# An antibody Fv against a DUF1820 domain-containing protein

The starting design is an antibody Fv whose heavy chain (HC) and light chain (LC) sit across strands and adjoining loops of a DUF1820 domain-containing protein. All structures and binding changes described here are computational predictions, not observations.

Target: MAAKPIYRVVFHQQGEVWELYAREIFQSDLWGFIEIEEFVFQDGSKLVVDPSADKLRHTFDGVTRSYLPINSIVRIDEVEREGPARAVKSEGRIAEFPRAPMPPPKGER

Starting design: VH: QVQLQESGPGLVKPSQTLSLTCSFSGFSLSNLAYAVGWIRQPSGKGLEWLAHINGKDRKFYNPSLKSRLTISKDTSKNQVSLKITSVTAADTAVYFCARFLILELNFDSWGQGTLVTVSS VL: DIQMTQSTSSLSASVGDRVTITCRASQSIDGFLNWYQQKPGKAVKLLIYWASNLQSGVPSRFSGSGSGTDYTLTISSLQQEDFATYFCQQVLELPLTFGQGTKLEIK

A model of the two together, with the target as the first chain:
Amino acid sequence: MAAKPIYRVVFHQQGEVWELYAREIFQSDLWGFIEIEEFVFQDGSKLVVDPSADKLRHTFDGVTRSYLPINSIVRIDEVEREGPARAVKSEGRIAEFPRAPMPPPKGER
Amino acid sequence: QVQLQESGPGLVKPSQTLSLTCSFSGFSLSNLAYAVGWIRQPSGKGLEWLAHINGKDRKFYNPSLKSRLTISKDTSKNQVSLKITSVTAADTAVYFCARFLILELNFDSWGQGTLVTVSS
Amino acid sequence: DIQMTQSTSSLSASVGDRVTITCRASQSIDGFLNWYQQKPGKAVKLLIYWASNLQSGVPSRFSGSGSGTDYTLTISSLQQEDFATYFCQQVLELPLTFGQGTKLEIK
């Protein structure tokens, strides 16, 4: 199969900033939401000792699709491989809209 | 370099169907960050959003025109098409296609537009 | 539907002037607002998205501000190439709607 891009999605969730990886993102039929599918988690390597990564893997166990408000998104990056899922408490103040750009089109600068 | 180009009939008679094609390069709808949409501008008037379509074939239409609009895509040809049925003089406008950035919620790259005149 | 109103349809200014163009939404749009520039015979150009983010390649003399229902586009020192028509657009909900435009003319 041709390799799909992997997206790193960073978003606000209840006073935290979550970082997840997925192969599918697209605009929802529900305006103002992004759908995320095909979550990608690193395998359970014993060398990965981040408790939030295991927590998020279990939180999304059995989840095929998530709906995220677009204004909760900090950034989305196209990446070559998945990293650990993370949840970090937010120190940031509110009221700012997501500022992360979409990945640039391939082949042009 | 992102480029979009509209093509259309120039002149259409009332009650006929107006067909427009947007050909684009520098990106693909296989990348789910993008959509392509249509906006029109009657002479001396403002801009009116008509429709857009993304790579998952999700389609969004202006409700005031929805019964007359059909948007479609051909991802392999980098083309998006719009049809407007039962045209009247009110459909005379310059028609633009533009790339829509799904997360930024904007039209970041536009074609130069094509004039369509509805006249007997 | 959310209506976008640009109360000034035409505005005259000289090179070097500071110019402010206003846009009002019929309901709060929470900063989901874009600004576009249109010149005759040229493709429409995105200037500002999410009320205040400057699009890549747009000169820093352009800035956007506002919240709720009231938004502004500011050109800090007007240049010859800035004479154009400017449109705001809301993207909070469908249908996506534009202001009717403000034409910036040379004085």

Numbering is sequential along each chain, and residues without an HC or LC label belong to the target. Trp31 lies in a pocket formed by HC His52, HC Phe60, CDR-H3 and CDR-L3. CDR-H2 forms salt bridges with Glu24, Asp29 and Glu35, while HC Leu32 and HC Leu103 meet a hydrophobic patch comprising Ile25, Ile34 and Ile76. Each round modifies the running best and is compared with it.

## The Trp31 pocket and CDR-H2

Round 1 changes LC Leu94, which rests against Trp31, to Phe. Following this substitution, predicted binding is reduced, and the starting design stays. No reliable pose emerges, but a rigid ring may crowd the target's indole.

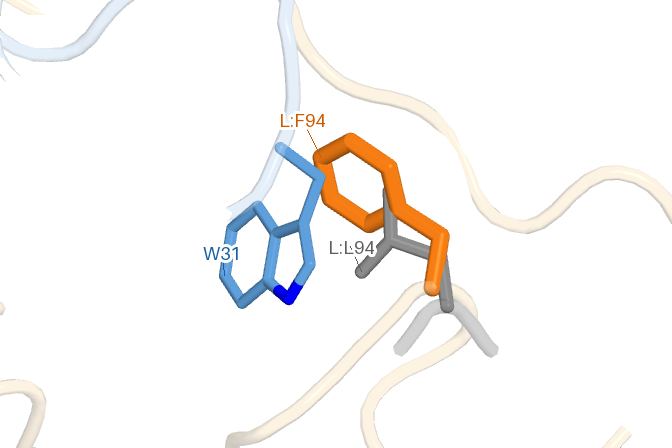
LC Leu94 to Phe beside Trp31, with the old side chain gray, the new one orange and target residues blue. In every panel, a dashed line is a polar contact in that particular model; the text follows the consensus of the predictions, so the two can differ.

Round 2 combines HC Gly26 to Val with HC Arg58 to Lys. The glycine has no stable target contact; the arginine touches Phe26 and forms salt bridges with Asp29 and Glu35. The pair appears inconsequential for predicted binding and is not kept. The pose is uncertain, although conserving the positive charge may help.

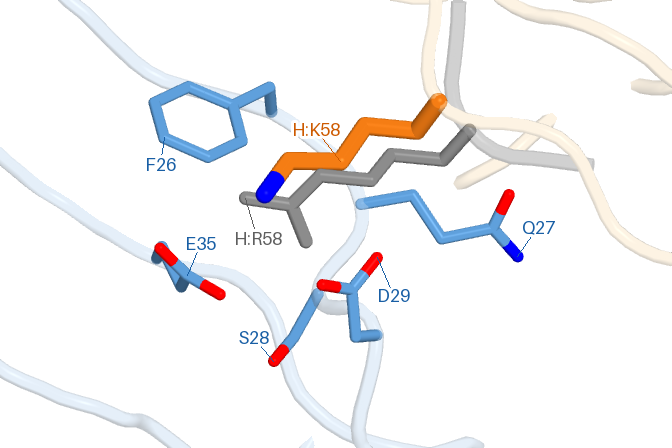
HC Arg58 to Lys, with Phe26, Asp29 and Glu35.

Round 3 makes HC Lys56 to Tyr, replacing a residue that pairs with Glu24 and leans on Phe26. The modelled interaction suffers, so the lysine stays. The variant cannot be placed with confidence; losing a positive charge near the glutamate is one possible cause.

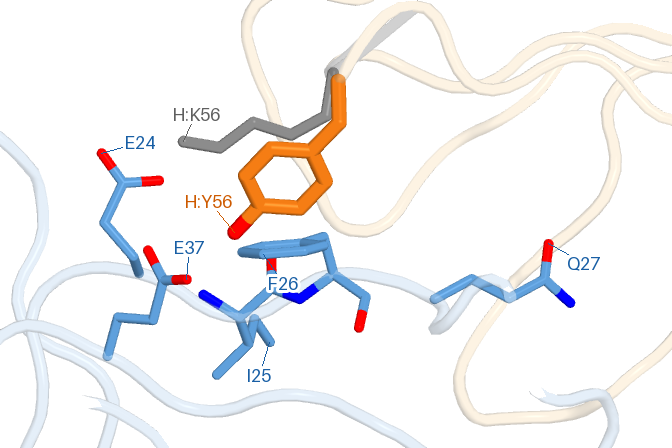
HC Lys56 to Tyr laid onto the earlier pose, near Glu24 and Phe26.

## CDR-H1 and CDR-H3

Round 4 pairs HC Asn31 to Ser with HC Leu103 to Gly. The asparagine lacks a persistent contact, whereas the leucine meets Ile34, Ile76 and Met102. The pair is predicted to be detrimental and is dropped. No dependable pose results. Lost hydrophobic contact is plausible, but neither substitution is tested alone.

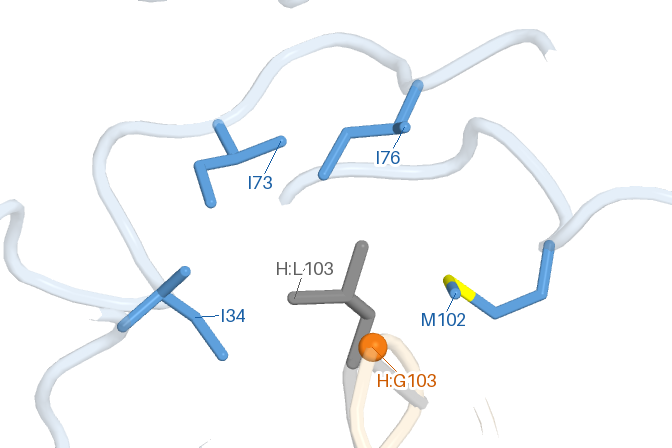
HC Leu103 to Gly laid onto the earlier pose, near Ile34, Ile76 and Met102.

Round 5 changes HC Leu101, which has no regular partner on the target, to Val. Predicted binding is enhanced, and the variant becomes the running best. The valine also lacks a partner, while HC Glu104 loses Pro101 and LC Trp50 loses Phe97. The contacts do not explain the gain.

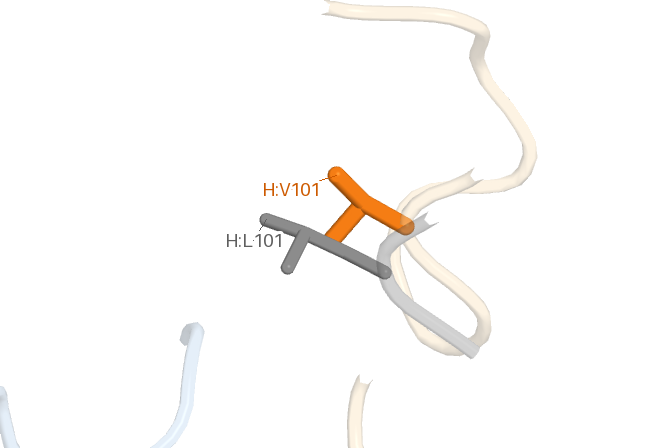
HC Leu101 to Val, with no target residue close enough to draw.

Round 6 makes HC Asn31 to Tyr; in the running best, the asparagine hydrogen-bonds to the Glu108 backbone. The substitution appears beneficial to computed binding and is carried forward. The tyrosine lies against Phe26 and forms a backbone-to-backbone hydrogen bond with Gln27, and HC Leu32 gains Phe26 and Ile34. Closer engagement of this strand probably outweighs losing the HC Lys56 salt bridge and the contact of HC Leu103 with Ile34.

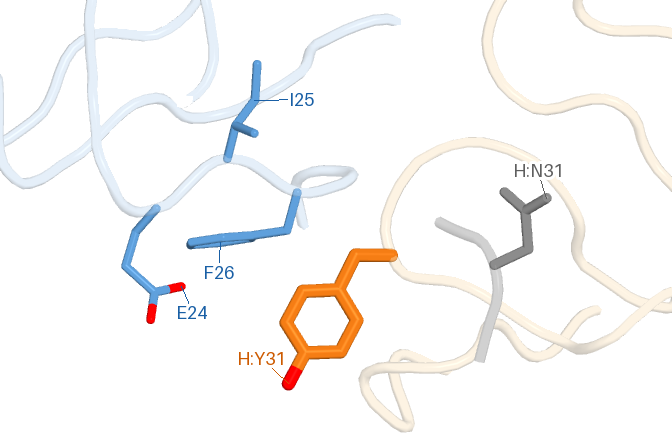
HC Asn31 to Tyr near Glu24, Ile25 and Phe26, with the old binder laid onto the new pose.

Round 7 changes HC Ile102, which contacts Gln27, to Leu. The predicted interaction suffers greatly, and the variant is discarded. The leucine reaches Ile34 and Ile70 as well as Gln27, but the pose shifts and HC Tyr31 loses Phe26 and Gln27. Altered branching may unsettle the fit of the neighbouring loop.

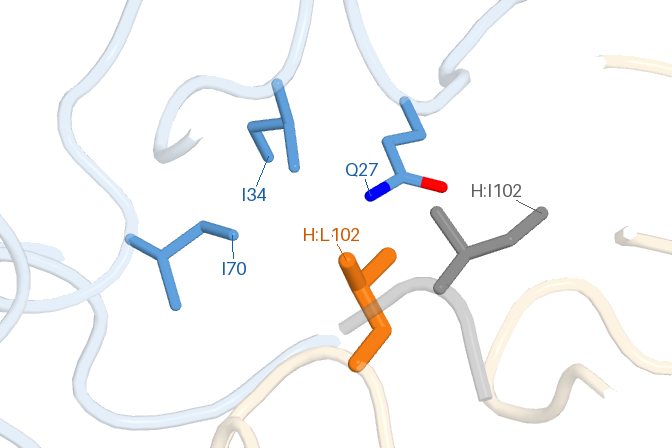
HC Ile102 to Leu, with Gln27, Ile34 and Ile70.

Round 8 tests HC Ile102 to Asp at the same Gln27 contact. It is predicted to be strongly detrimental, so the isoleucine remains. The aspartate hydrogen-bonds to the Gln27 backbone, yet the binder moves and HC Tyr31 again loses its strand contacts. Both replacements suggest that isoleucine's particular shape matters.

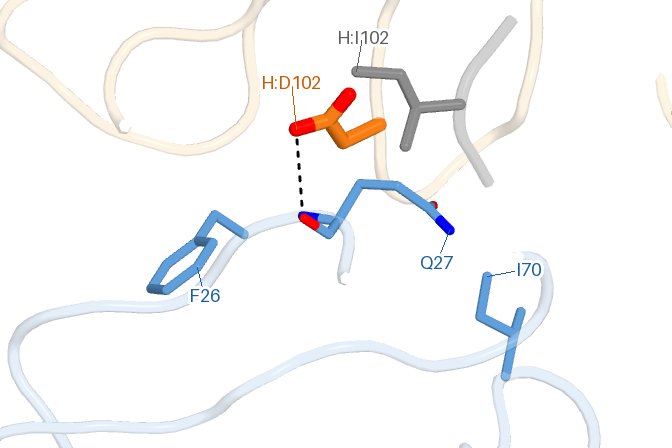
HC Ile102 to Asp, with Phe26, Gln27 and Ile70.

Round 9 makes HC Leu103 to Gln, where the leucine now only grazes Ile34, Ile70, Ile76 and Arg109. Following the substitution, computed binding is sharply reduced, and the leucine is retained. The pose is unresolved, but a polar amide probably suits these isoleucines poorly.

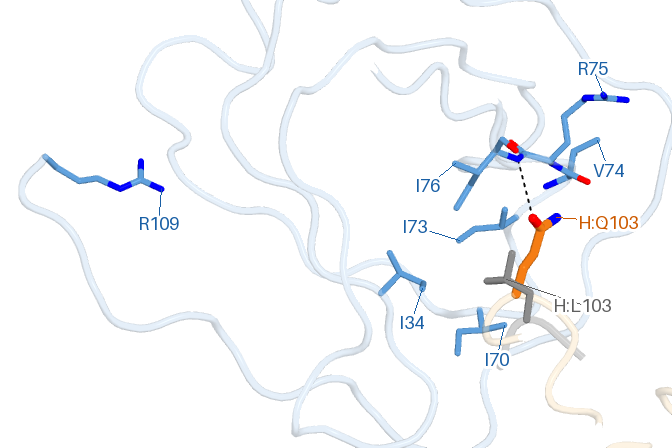
HC Leu103 to Gln among Ile34, Ile70, Ile76 and Arg109.

## Around the Glu24–Ser28 strand and Trp31

Round 10 changes HC Phe60, which touches Gln27, Asp29 and Trp31, to Tyr. This appears inconsequential for predicted binding and is not adopted. In a shifted pose, the tyrosine hydrogen-bonds to Gln27 and the Ser28 backbone, keeps Trp31 and loses Asp29. The new bonds may only repay the cost of desolvating the hydroxyl.

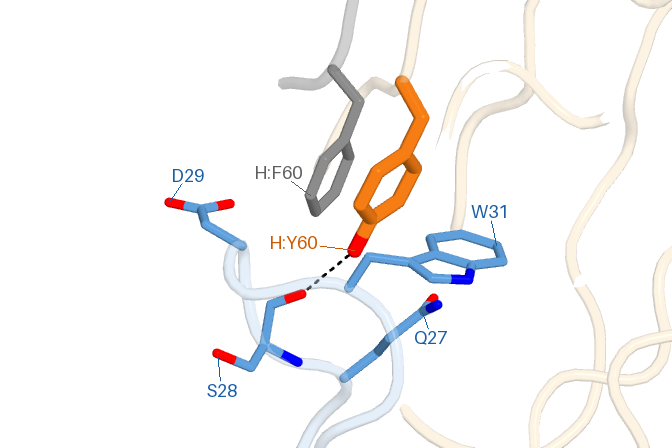
HC Phe60 to Tyr, with Gln27, Ser28, Asp29 and Trp31.

Round 11 makes HC Leu32 to Ala, at a position contacting Ile25, Phe26, Ile34 and Ile76. The modelled interaction suffers severely, and the running best stands. The binder shifts, and the alanine reaches only Ile25, probably leaving the hydrophobic patch underfilled.

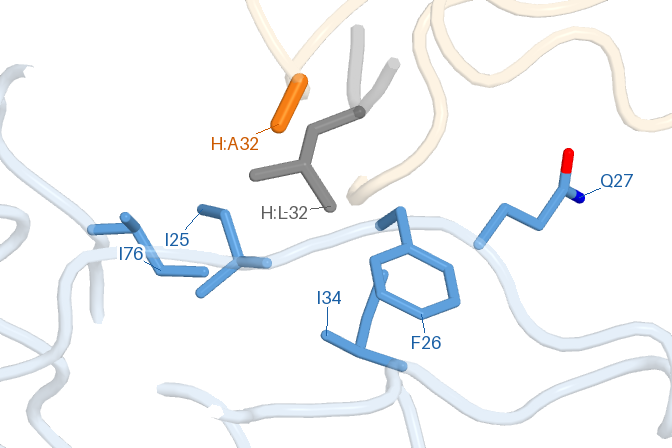
HC Leu32 to Ala, with Ile25, Phe26, Ile34 and Ile76.

Round 12 combines HC Tyr31 to Met with HC Arg58 to Lys. The tyrosine engages Phe26 and Gln27, and the arginine Phe26, Asp29 and Glu35. The combination is predicted to be detrimental and is set aside. In an altered pose, the methionine has no lasting contact, and the lysine keeps Phe26 and Asp29 but loses Glu35. Round 2 hints that the lysine is tolerated, although neither round isolates it.

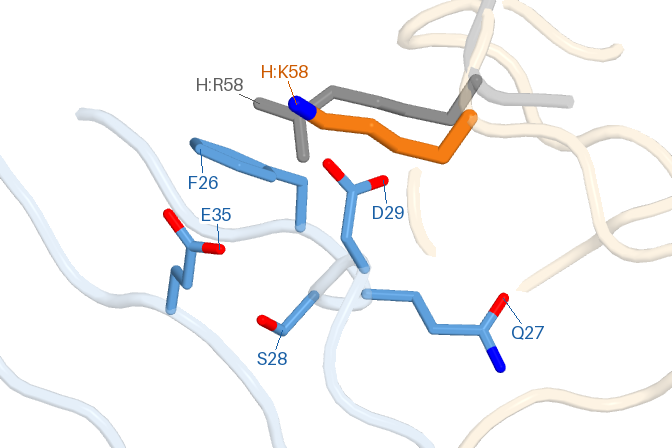
HC Arg58 to Lys beside Phe26, Asp29 and Glu35.

Round 13 pairs HC Arg99 to Asp with LC Leu96 to Trp. The arginine has no consistent target contact, and the leucine lines the Trp31 pocket. Predicted binding is greatly reduced, and neither substitution is kept. Without a trustworthy pose, pocket crowding and charge reversal both remain possible causes.

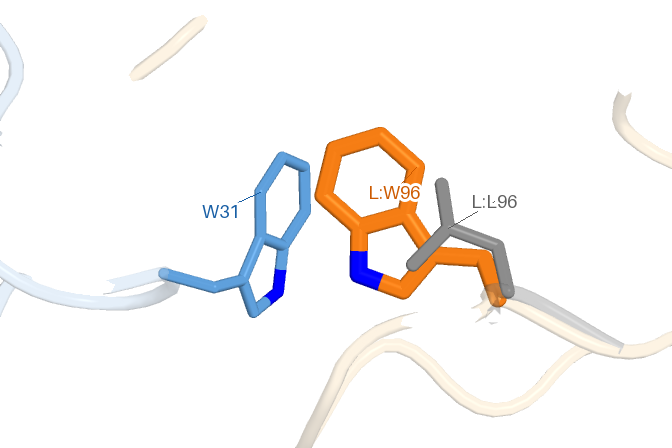
LC Leu96 to Trp laid onto the earlier pose, beside Trp31.

Round 14 makes HC Leu32 to Trp and HC Arg58 to Ile. The leucine covers the hydrophobic patch, the arginine pairs with Asp29 and Glu35, and both touch Phe26. Together the substitutions appear beneficial to computed binding, giving a new running best. The tryptophan meets Tyr7, Ile25 and Ile76, and the isoleucine Ser28 and Asp29. As the pose shifts, HC Asn54 hydrogen-bonds to the Gln27 backbone, HC Lys56 regains Glu24, and HC Tyr31 exchanges the strand for Pro105. Fuller coverage of the patch may contribute, but the credit belongs to the pair.

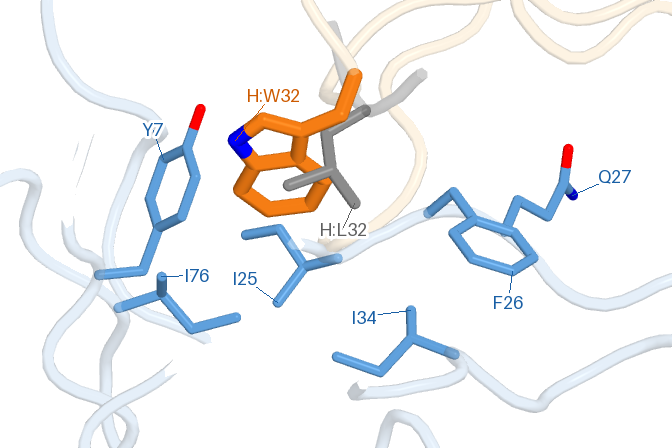
HC Leu32 to Trp, with Tyr7, Ile25, Ile34 and Ile76.

## The light chain and the edge of CDR-H1

Round 15 changes LC Phe32, which rests on Asn71, to Tyr. The predicted interaction is essentially unaffected, and the phenylalanine stays. The tyrosine hydrogen-bonds to Asn71, a gain perhaps offset as LC Trp50 loses the target's Ile70 and Arg99, and HC Tyr31 loses Pro105.

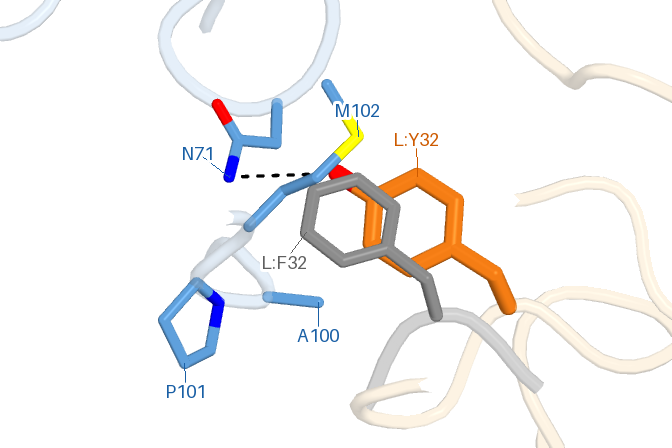
LC Phe32 to Tyr, with Asn71, Pro101 and Met102.

Round 16 combines HC Tyr31 to Asp with LC Val91 to Thr. The tyrosine touches Pro105, and the valine's backbone hydrogen-bonds to Trp31. The pair is predicted to be neutral and is not carried forward. The pose shifts and the aspartate finds no stable partner, while the threonine preserves the backbone bond. The Pro105 contact may therefore be dispensable.

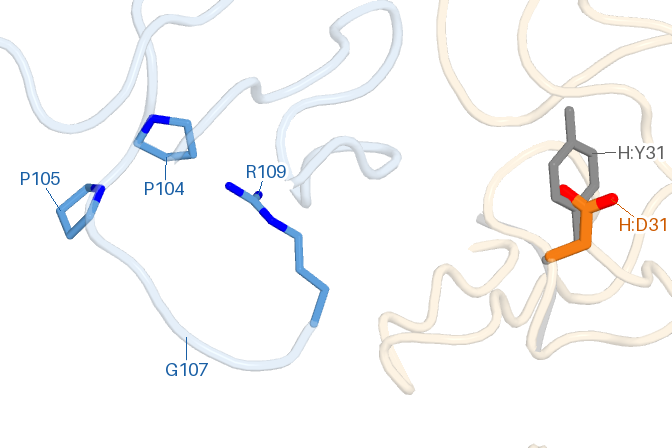
HC Tyr31 to Asp, with Pro104, Pro105 and Arg109.

## The whole interface

The overall best is the round 14 design, carrying HC Asn31 to Tyr, HC Leu32 to Trp, HC Arg58 to Ile and HC Leu101 to Val. It is predicted to bind far better than the start, and its interface is modelled with confidence.

Final design: VH: QVQLQESGPGLVKPSQTLSLTCSFSGFSLSYWAYAVGWIRQPSGKGLEWLAHINGKDIKFYNPSLKSRLTISKDTSKNQVSLKITSVTAADTAVYFCARFVILELNFDSWGQGTLVTVSS VL: DIQMTQSTSSLSASVGDRVTITCRASQSIDGFLNWYQQKPGKAVKLLIYWASNLQSGVPSRFSGSGSGTDYTLTISSLQQEDFATYFCQQVLELPLTFGQGTKLEIK

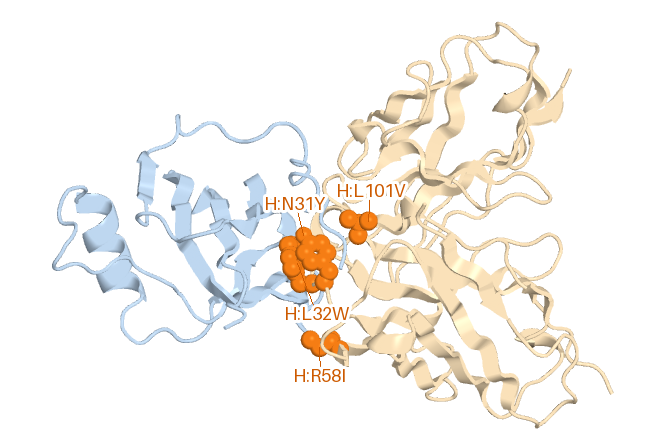
The final complex, with the target pale blue, the binder pale orange and side chains that differ from the start as orange spheres.

The predictions favor hydrophobic coverage of Tyr7, Ile25, Ile34 and Ile76, with leucine at HC 103 and a large side chain at HC 32, best as tryptophan accompanied by HC Ile58. The starting salt bridges from HC 58 are not essential. Along the strand, the favored design uses HC Lys56 opposite Glu24, hydrogen bonds from HC His52 and HC Asn54 to Gln27, and β-branched HC Ile102, with valine preferred next to it at HC 101. Tyrosine at HC 31 helps when it reaches the strand and seems less important once it moves away.

Around Trp31, the models favor keeping the rings of HC His52, HC Phe60 and HC Phe100, the aliphatic LC Leu94 and LC Leu96, and the backbone bond from LC Val91. They argue against enlarging these pocket leucines, shrinking HC 32, making HC 103 polar or replacing HC Ile102. Added hydroxyls at HC 60 and LC 32 form hydrogen bonds but bring no predicted gain.